Designing a minibinder against a STAS domain-containing protein

The binder covers a sheet of strands on a STAS domain-containing protein, where hydrophobic side chains lie among charged and polar ones.

Target: MTTTEVQRCGSTFLIGVSGELDAAAAPVLQQALDQVTVQERVLMIDVHGVVFMDSAGLLLLLDLHRRAECLGLRVLVVGWQPQPQRLMAQVAGMPGGGSSTGDRFALAGFRRLIEERARRESFADFGDVLPHL

Starting binder, 93 residues: SRLLGILVMDPEGEPVAFNEAEQAPFASKEELRAYFRSLGFDEEIIDAIERAADSAEEAMASASADQPPKRMLSSETANGYTIQALIVPDPDD

Binder L7, F18, L73 and L86 rest on target M44, L76 and V78, C9 and L14, and D46, respectively, while binder R71 forms salt bridges with target E5 and D46. All structures and changes in binding here are computed, not measured. Each variant is built on and compared with the template, the best design so far, and all swaps are in the binder.

The first variant combines M9Q, A17S and E22N. Binder M9 grazes target T12 and V42, E22 grazes target H48 and Q81, and A17 has no steady contact. The variant is predicted to gain affinity and becomes the template. Binder Q9 hydrogen-bonds to target S11, and N22 to the backbone of target W80. These amides may turn glancing contacts into useful ones, though neither is tested alone.

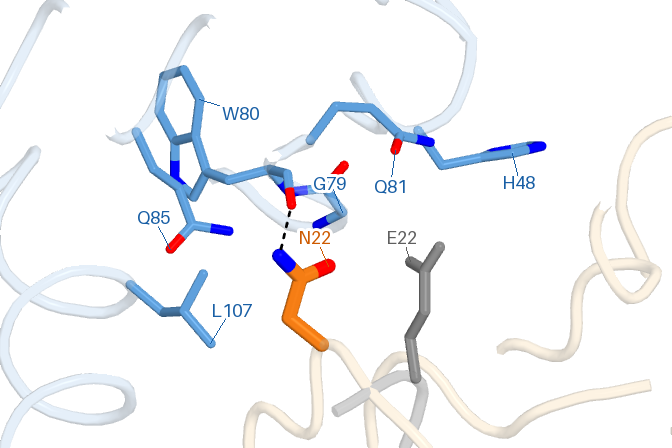
E22N near target H48, G79 and W80, with the old side chain gray, the new one orange and target residues blue. In every panel, a dashed line is a polar contact in that particular model; the text goes by what most predictions agree on, which may be fewer bonds.

Next come R2Q, F18L, E20I and L86M. Binder R2 brushes target H48 and Q81, F18 covers target L76 and V78, E20 lies on target V78, and L86 on target L14 and D46. The modelled result is a large loss. The binder shifts, and although its L18, I20 and M86 all find hydrophobic partners, M86 leaves target L14. Shape may matter here as well as hydrophobicity.

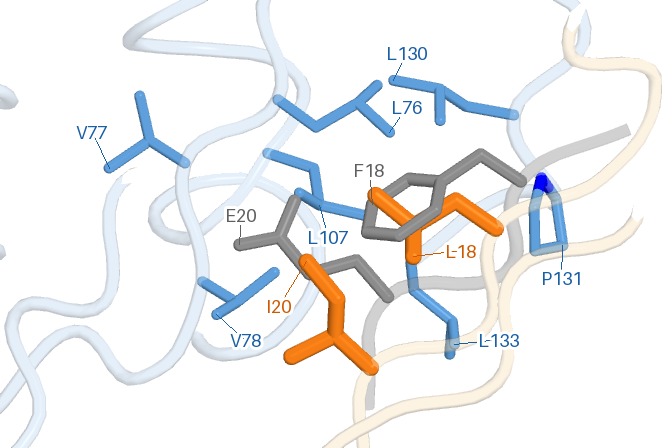
E20I and F18L beside target L76, V78 and L107.

E12N, F18L, E20Q and L73E replace binder residues touching target R41, L76 and V78, V78, and C9, respectively. This variant will presumably bind far more weakly. The binder moves, its L18 keeps only target L76, and its E73 puts a charge against target C9. Thinner hydrophobic cover may outweigh the new bond from binder Q20 to the target V77 backbone.

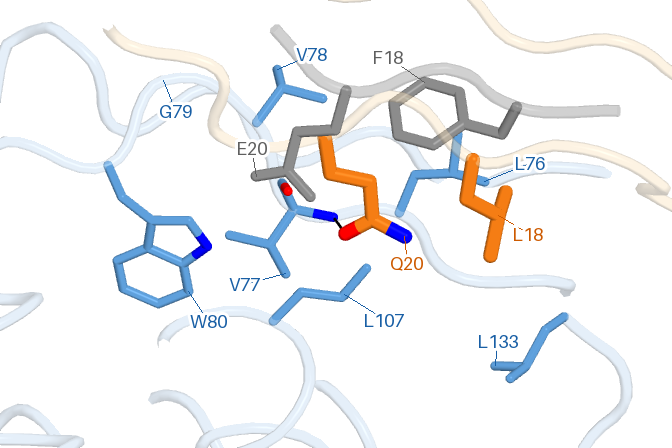
E20Q and F18L beside target L76, V77 and V78.

In E12A, P15V, Q23V and V88A, the old residues form a backbone hydrogen bond with target R41, lie on target V42 and R74, make no steady contact, and lie on target H48, respectively. The set is expected to improve binding and is carried into the template. Binder V23 now packs against target D103 and R104, perhaps offsetting the lost R41 bond and the lost salt bridge from binder E14 to target R74.

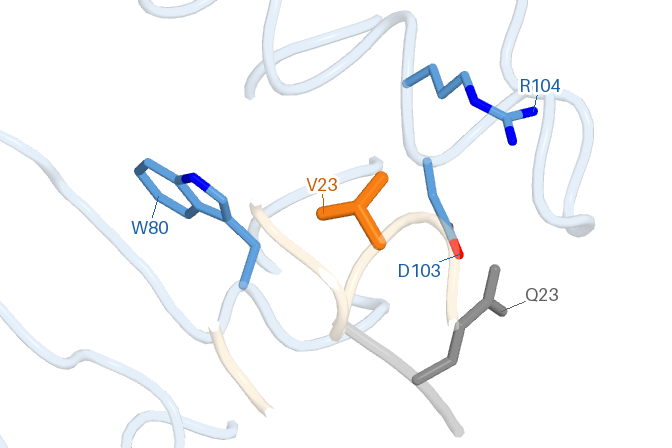
Q23V near target D103 and R104, with the old binder laid onto the new pose.

Another variant carries E20S, K70A, L73I and L86R. Binder E20 rests on target V78 and L107, K70 pairs with target E5, L73 touches target C9, and L86 covers target L14, M44 and D46. In short, the prediction is much worse. Binder R86 forms a salt bridge with target D46 but brings charge among hydrophobic residues, and binder positions 70 and 71 both lose their bridges to target E5. Either could be costly.

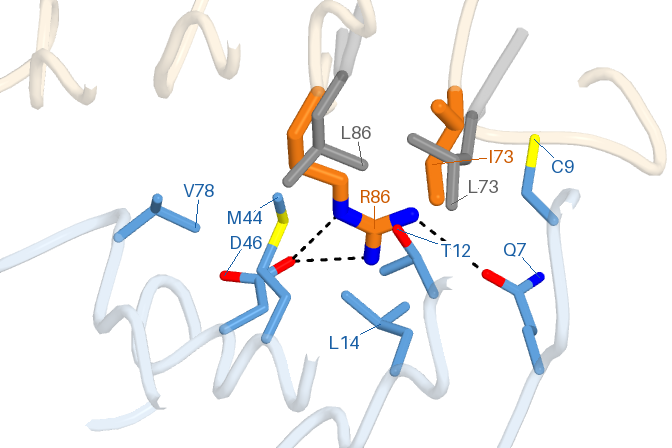
L86R and L73I among target C9, L14, M44 and D46.

A12L, V15L, F18T and R71E follow. Binder A12 has no steady partner, V15 touches target R74, F18 covers target L76 and V78, and R71 bridges target E5 and D46. Predicted affinity falls sharply. Binder E71 faces two acids with a like charge, and T18 loses the ring's contacts, so repulsion and lost packing are both plausible causes.

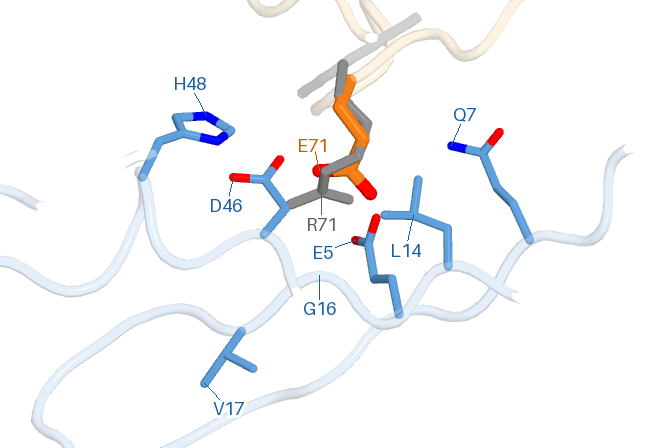
R71E near target E5, L14 and D46.

E20P removes the binder glutamate lying on target V78 and L107, while E31D and S55A alter helix positions without steady contacts. The modelled result is parity, and the template stays. Binder P20 makes no steady contact and V23 leaves target D103 and R104, suggesting that these contacts are dispensable.

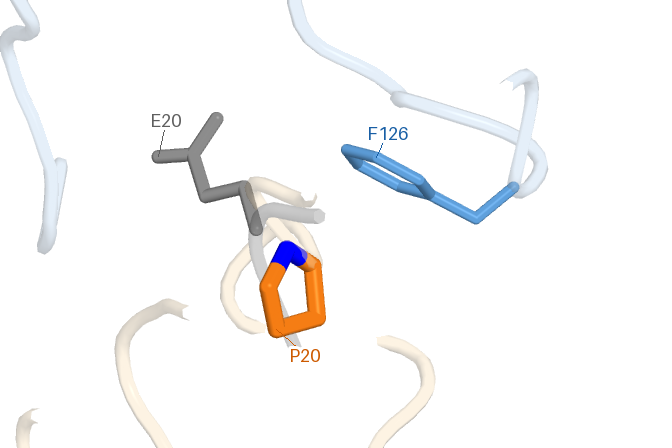
E20P with target F126, the old binder laid onto the new pose.

E20P returns with A59K and S75Q. Binder A59 has no steady partner, and S75 only skims target C9. Binding will presumably be far weaker. No reliable pose emerges. Since E20P was tolerated before, suspicion falls on its companions.

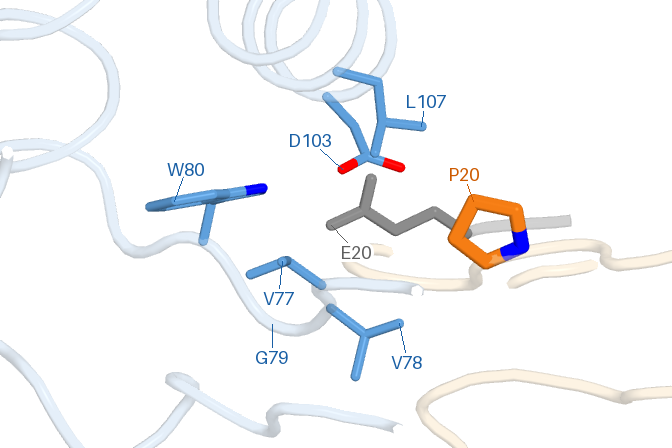
E20P near target V78, G79 and L107.

The next swaps are L7Y, N22D, S75V and Q84T. Binder L7 covers target V42, M44 and L76, N22 bonds to the target W80 backbone, S75 skims target C9, and Q84 bonds to target C9 and T12. They are predicted to make binding much worse. Binder Y7 keeps its packing and adds a bond to target T12, but T84 loses the glutamine's bonds and D22 sits near like-charged target D103. Losing the amides may be the cost.

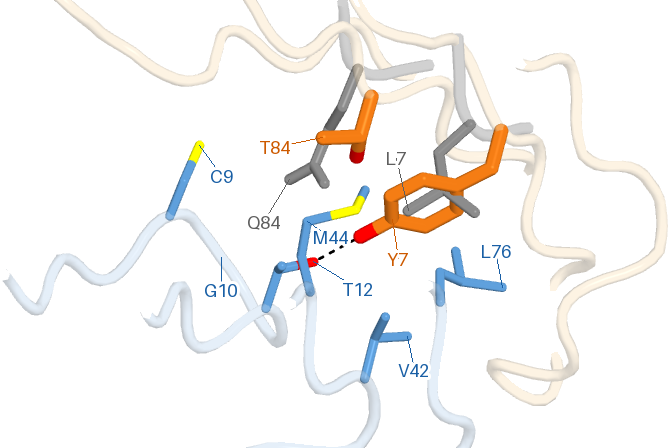
L7Y and Q84T around target C9, T12, V42 and M44.

L4K, F18Y, L73W and L86P change binder residues resting on target H48, on L76 and V78, on C9, and on L14, M44 and D46, respectively. The computed verdict is far worse. No trustworthy pose is available to explain it, although proline lacks a backbone NH and could disrupt the binder's strand.

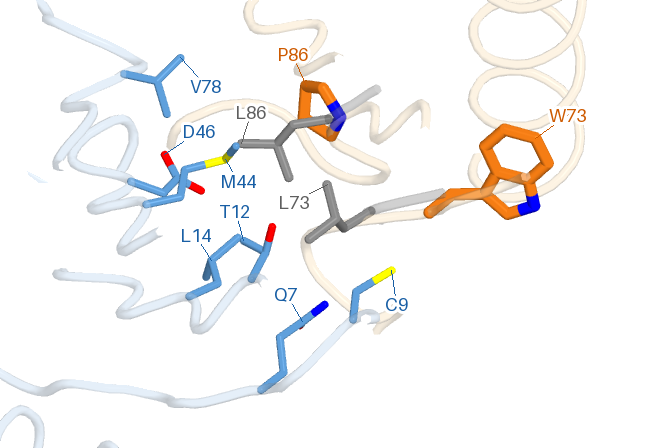
L73W and L86P near target C9, L14 and M44, with the variant laid onto the earlier design's pose.

Y35H and S64P, at positions without steady contacts, accompany S75Q, where serine skims target C9. The variant is expected to lose a great deal of affinity. None of the new side chains holds the target. Elsewhere, binder L7 leaves target V42 and N22 leaves target G79, hinting at an indirect effect.

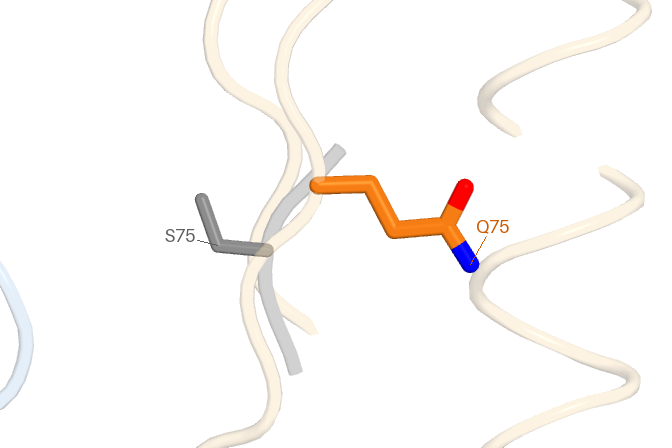
S75Q, with the old binder laid onto the new pose and no target residue near enough to draw.

S75Q, again replacing the serine by target C9, is joined by E31D and A53V at helix positions with no steady partner. The computed result is a large loss. The same packing on target V42 and G79 by binder L7 and N22 disappears. S75Q is the common suspect, but it is never isolated and its own contacts offer no explanation.

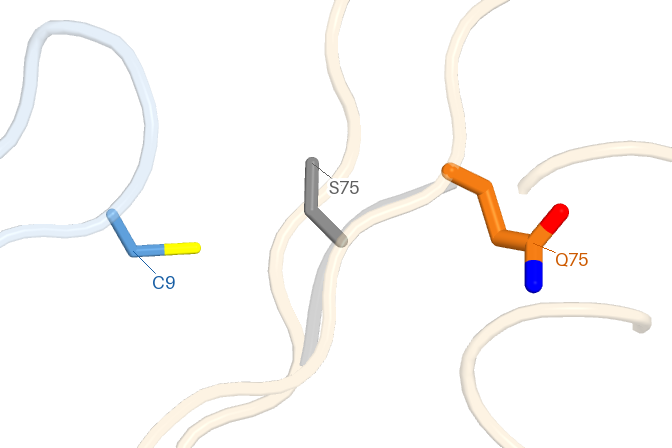
S75Q beside target C9.

In L4F, G13I, E14D and V23I, binder L4 lies on target H48 and V23 on target D103 and R104, while G13 and E14 lack steady contacts. Binding will presumably be much weaker. Binder F4 spreads onto target V78 and G79, and D14 pairs with target R41. However, binder N22 loses its bond to target W80 and K70 its bridge to target E5, which may matter more.

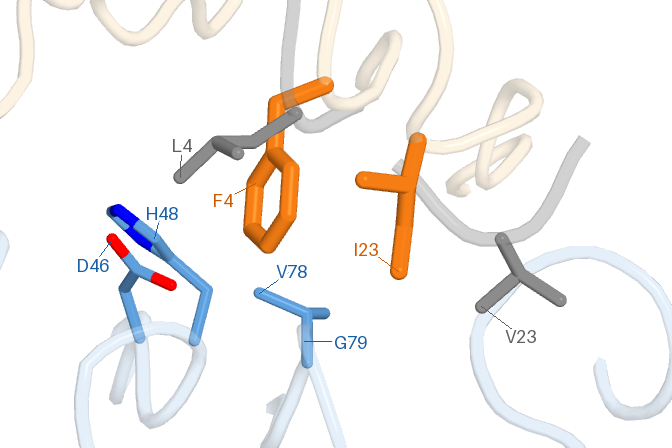
L4F and V23I with target H48, V78 and G79, the old binder laid onto the new pose.

L4R and L7A replace the binder leucines on target H48 and on target V42, M44 and L76, while E14R changes a residue without steady contact. Predicted binding is far worse. No dependable pose results, but alanine is probably too short to cover that hydrophobic patch.

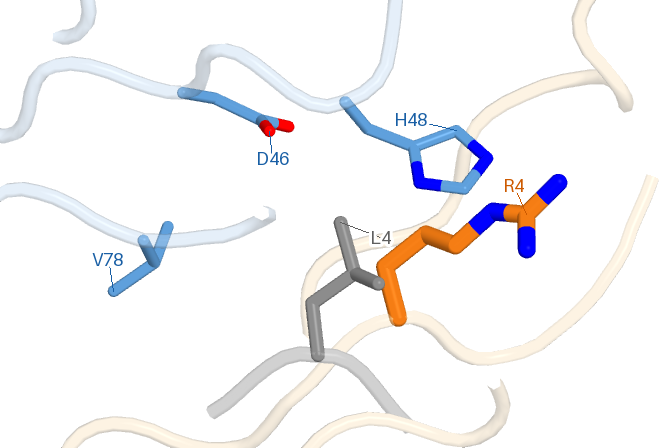
L4R near target D46, H48 and V78.

L7T, F18Y, K70R and L73M alter the binder's cover of target V42, M44, L76 and V78, its lysine bridge to target E5, and its contact with target C9. In a word, the prediction is worse. Binder M73 extends to target T12 and L14, but T7 keeps only target L76, Y18 has no steady contact, and R70 trades target E5 for S18. The losses probably dominate.

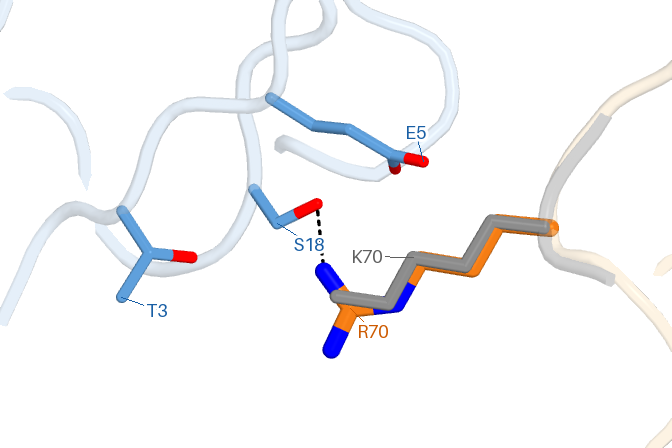
K70R near target T3, E5 and S18.

G13W, E20Y, V23H and L86I change a binder glycine without steady contact and residues lying on target V78 and L107, D103 and R104, and L14, M44 and D46, respectively. The variant is predicted to lose affinity. Binder W13 reaches target R41, but the pose shifts, I86 leaves target L14, and the unchanged F18 comes off target L76 and V78, a plausible cause.

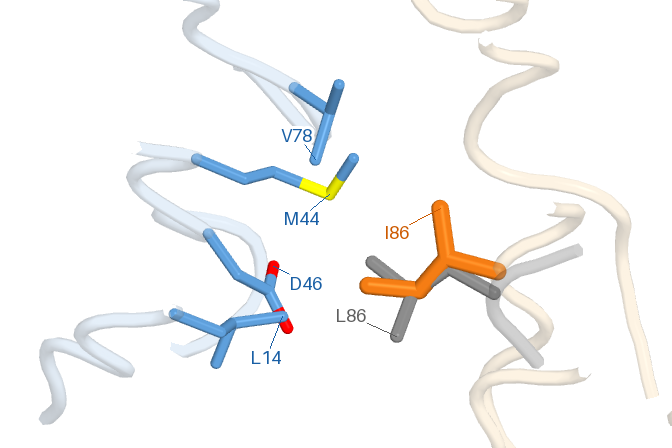
L86I among target L14, M44, D46 and V78.

The best design carries M9Q, E12A, P15V, A17S, E22N, Q23V and V88A. It has a confidently modelled interface and is predicted to bind better than the start.

Final binder: SRLLGILVQDPAGEVVSFNEANVAPFASKEELRAYFRSLGFDEEIIDAIERAADSAEEAMASASADQPPKRMLSSETANGYTIQALIAPDPDD

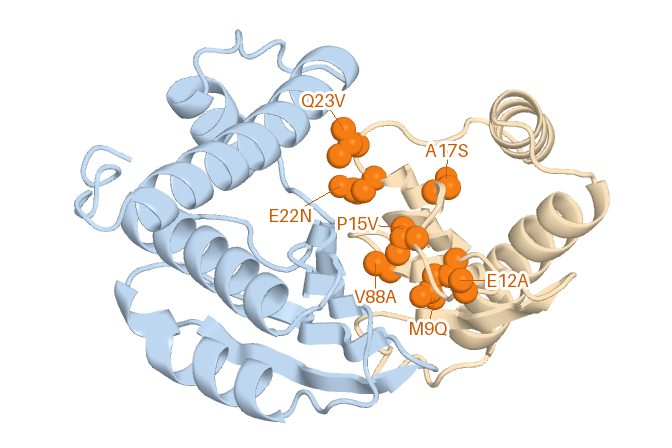
The final complex, with the target pale blue, the binder pale orange and side chains that differ from the start as orange spheres.

Because swaps come in groups, the preferences at single positions are inferences. The predictions favor hydrophobic cover of the target's sheet: binder L7 on target V42, M44 and L76, F18 on target L76 and V78, L86 on target L14 and M44, L73 on target C9, and L4 on target H48. Around it, they favor positive binder K70 and R71 facing the target's E5 and D46 patch, and the neutral amides of binder Q84 and N22 bonding to target C9, T12 and W80. Binder position 20 appears tolerant, and alanine suffices at 88. The predictions argue against acids facing the target's acids, charged or much smaller residues at the hydrophobic positions, and replacing binder S75, despite its slight contact.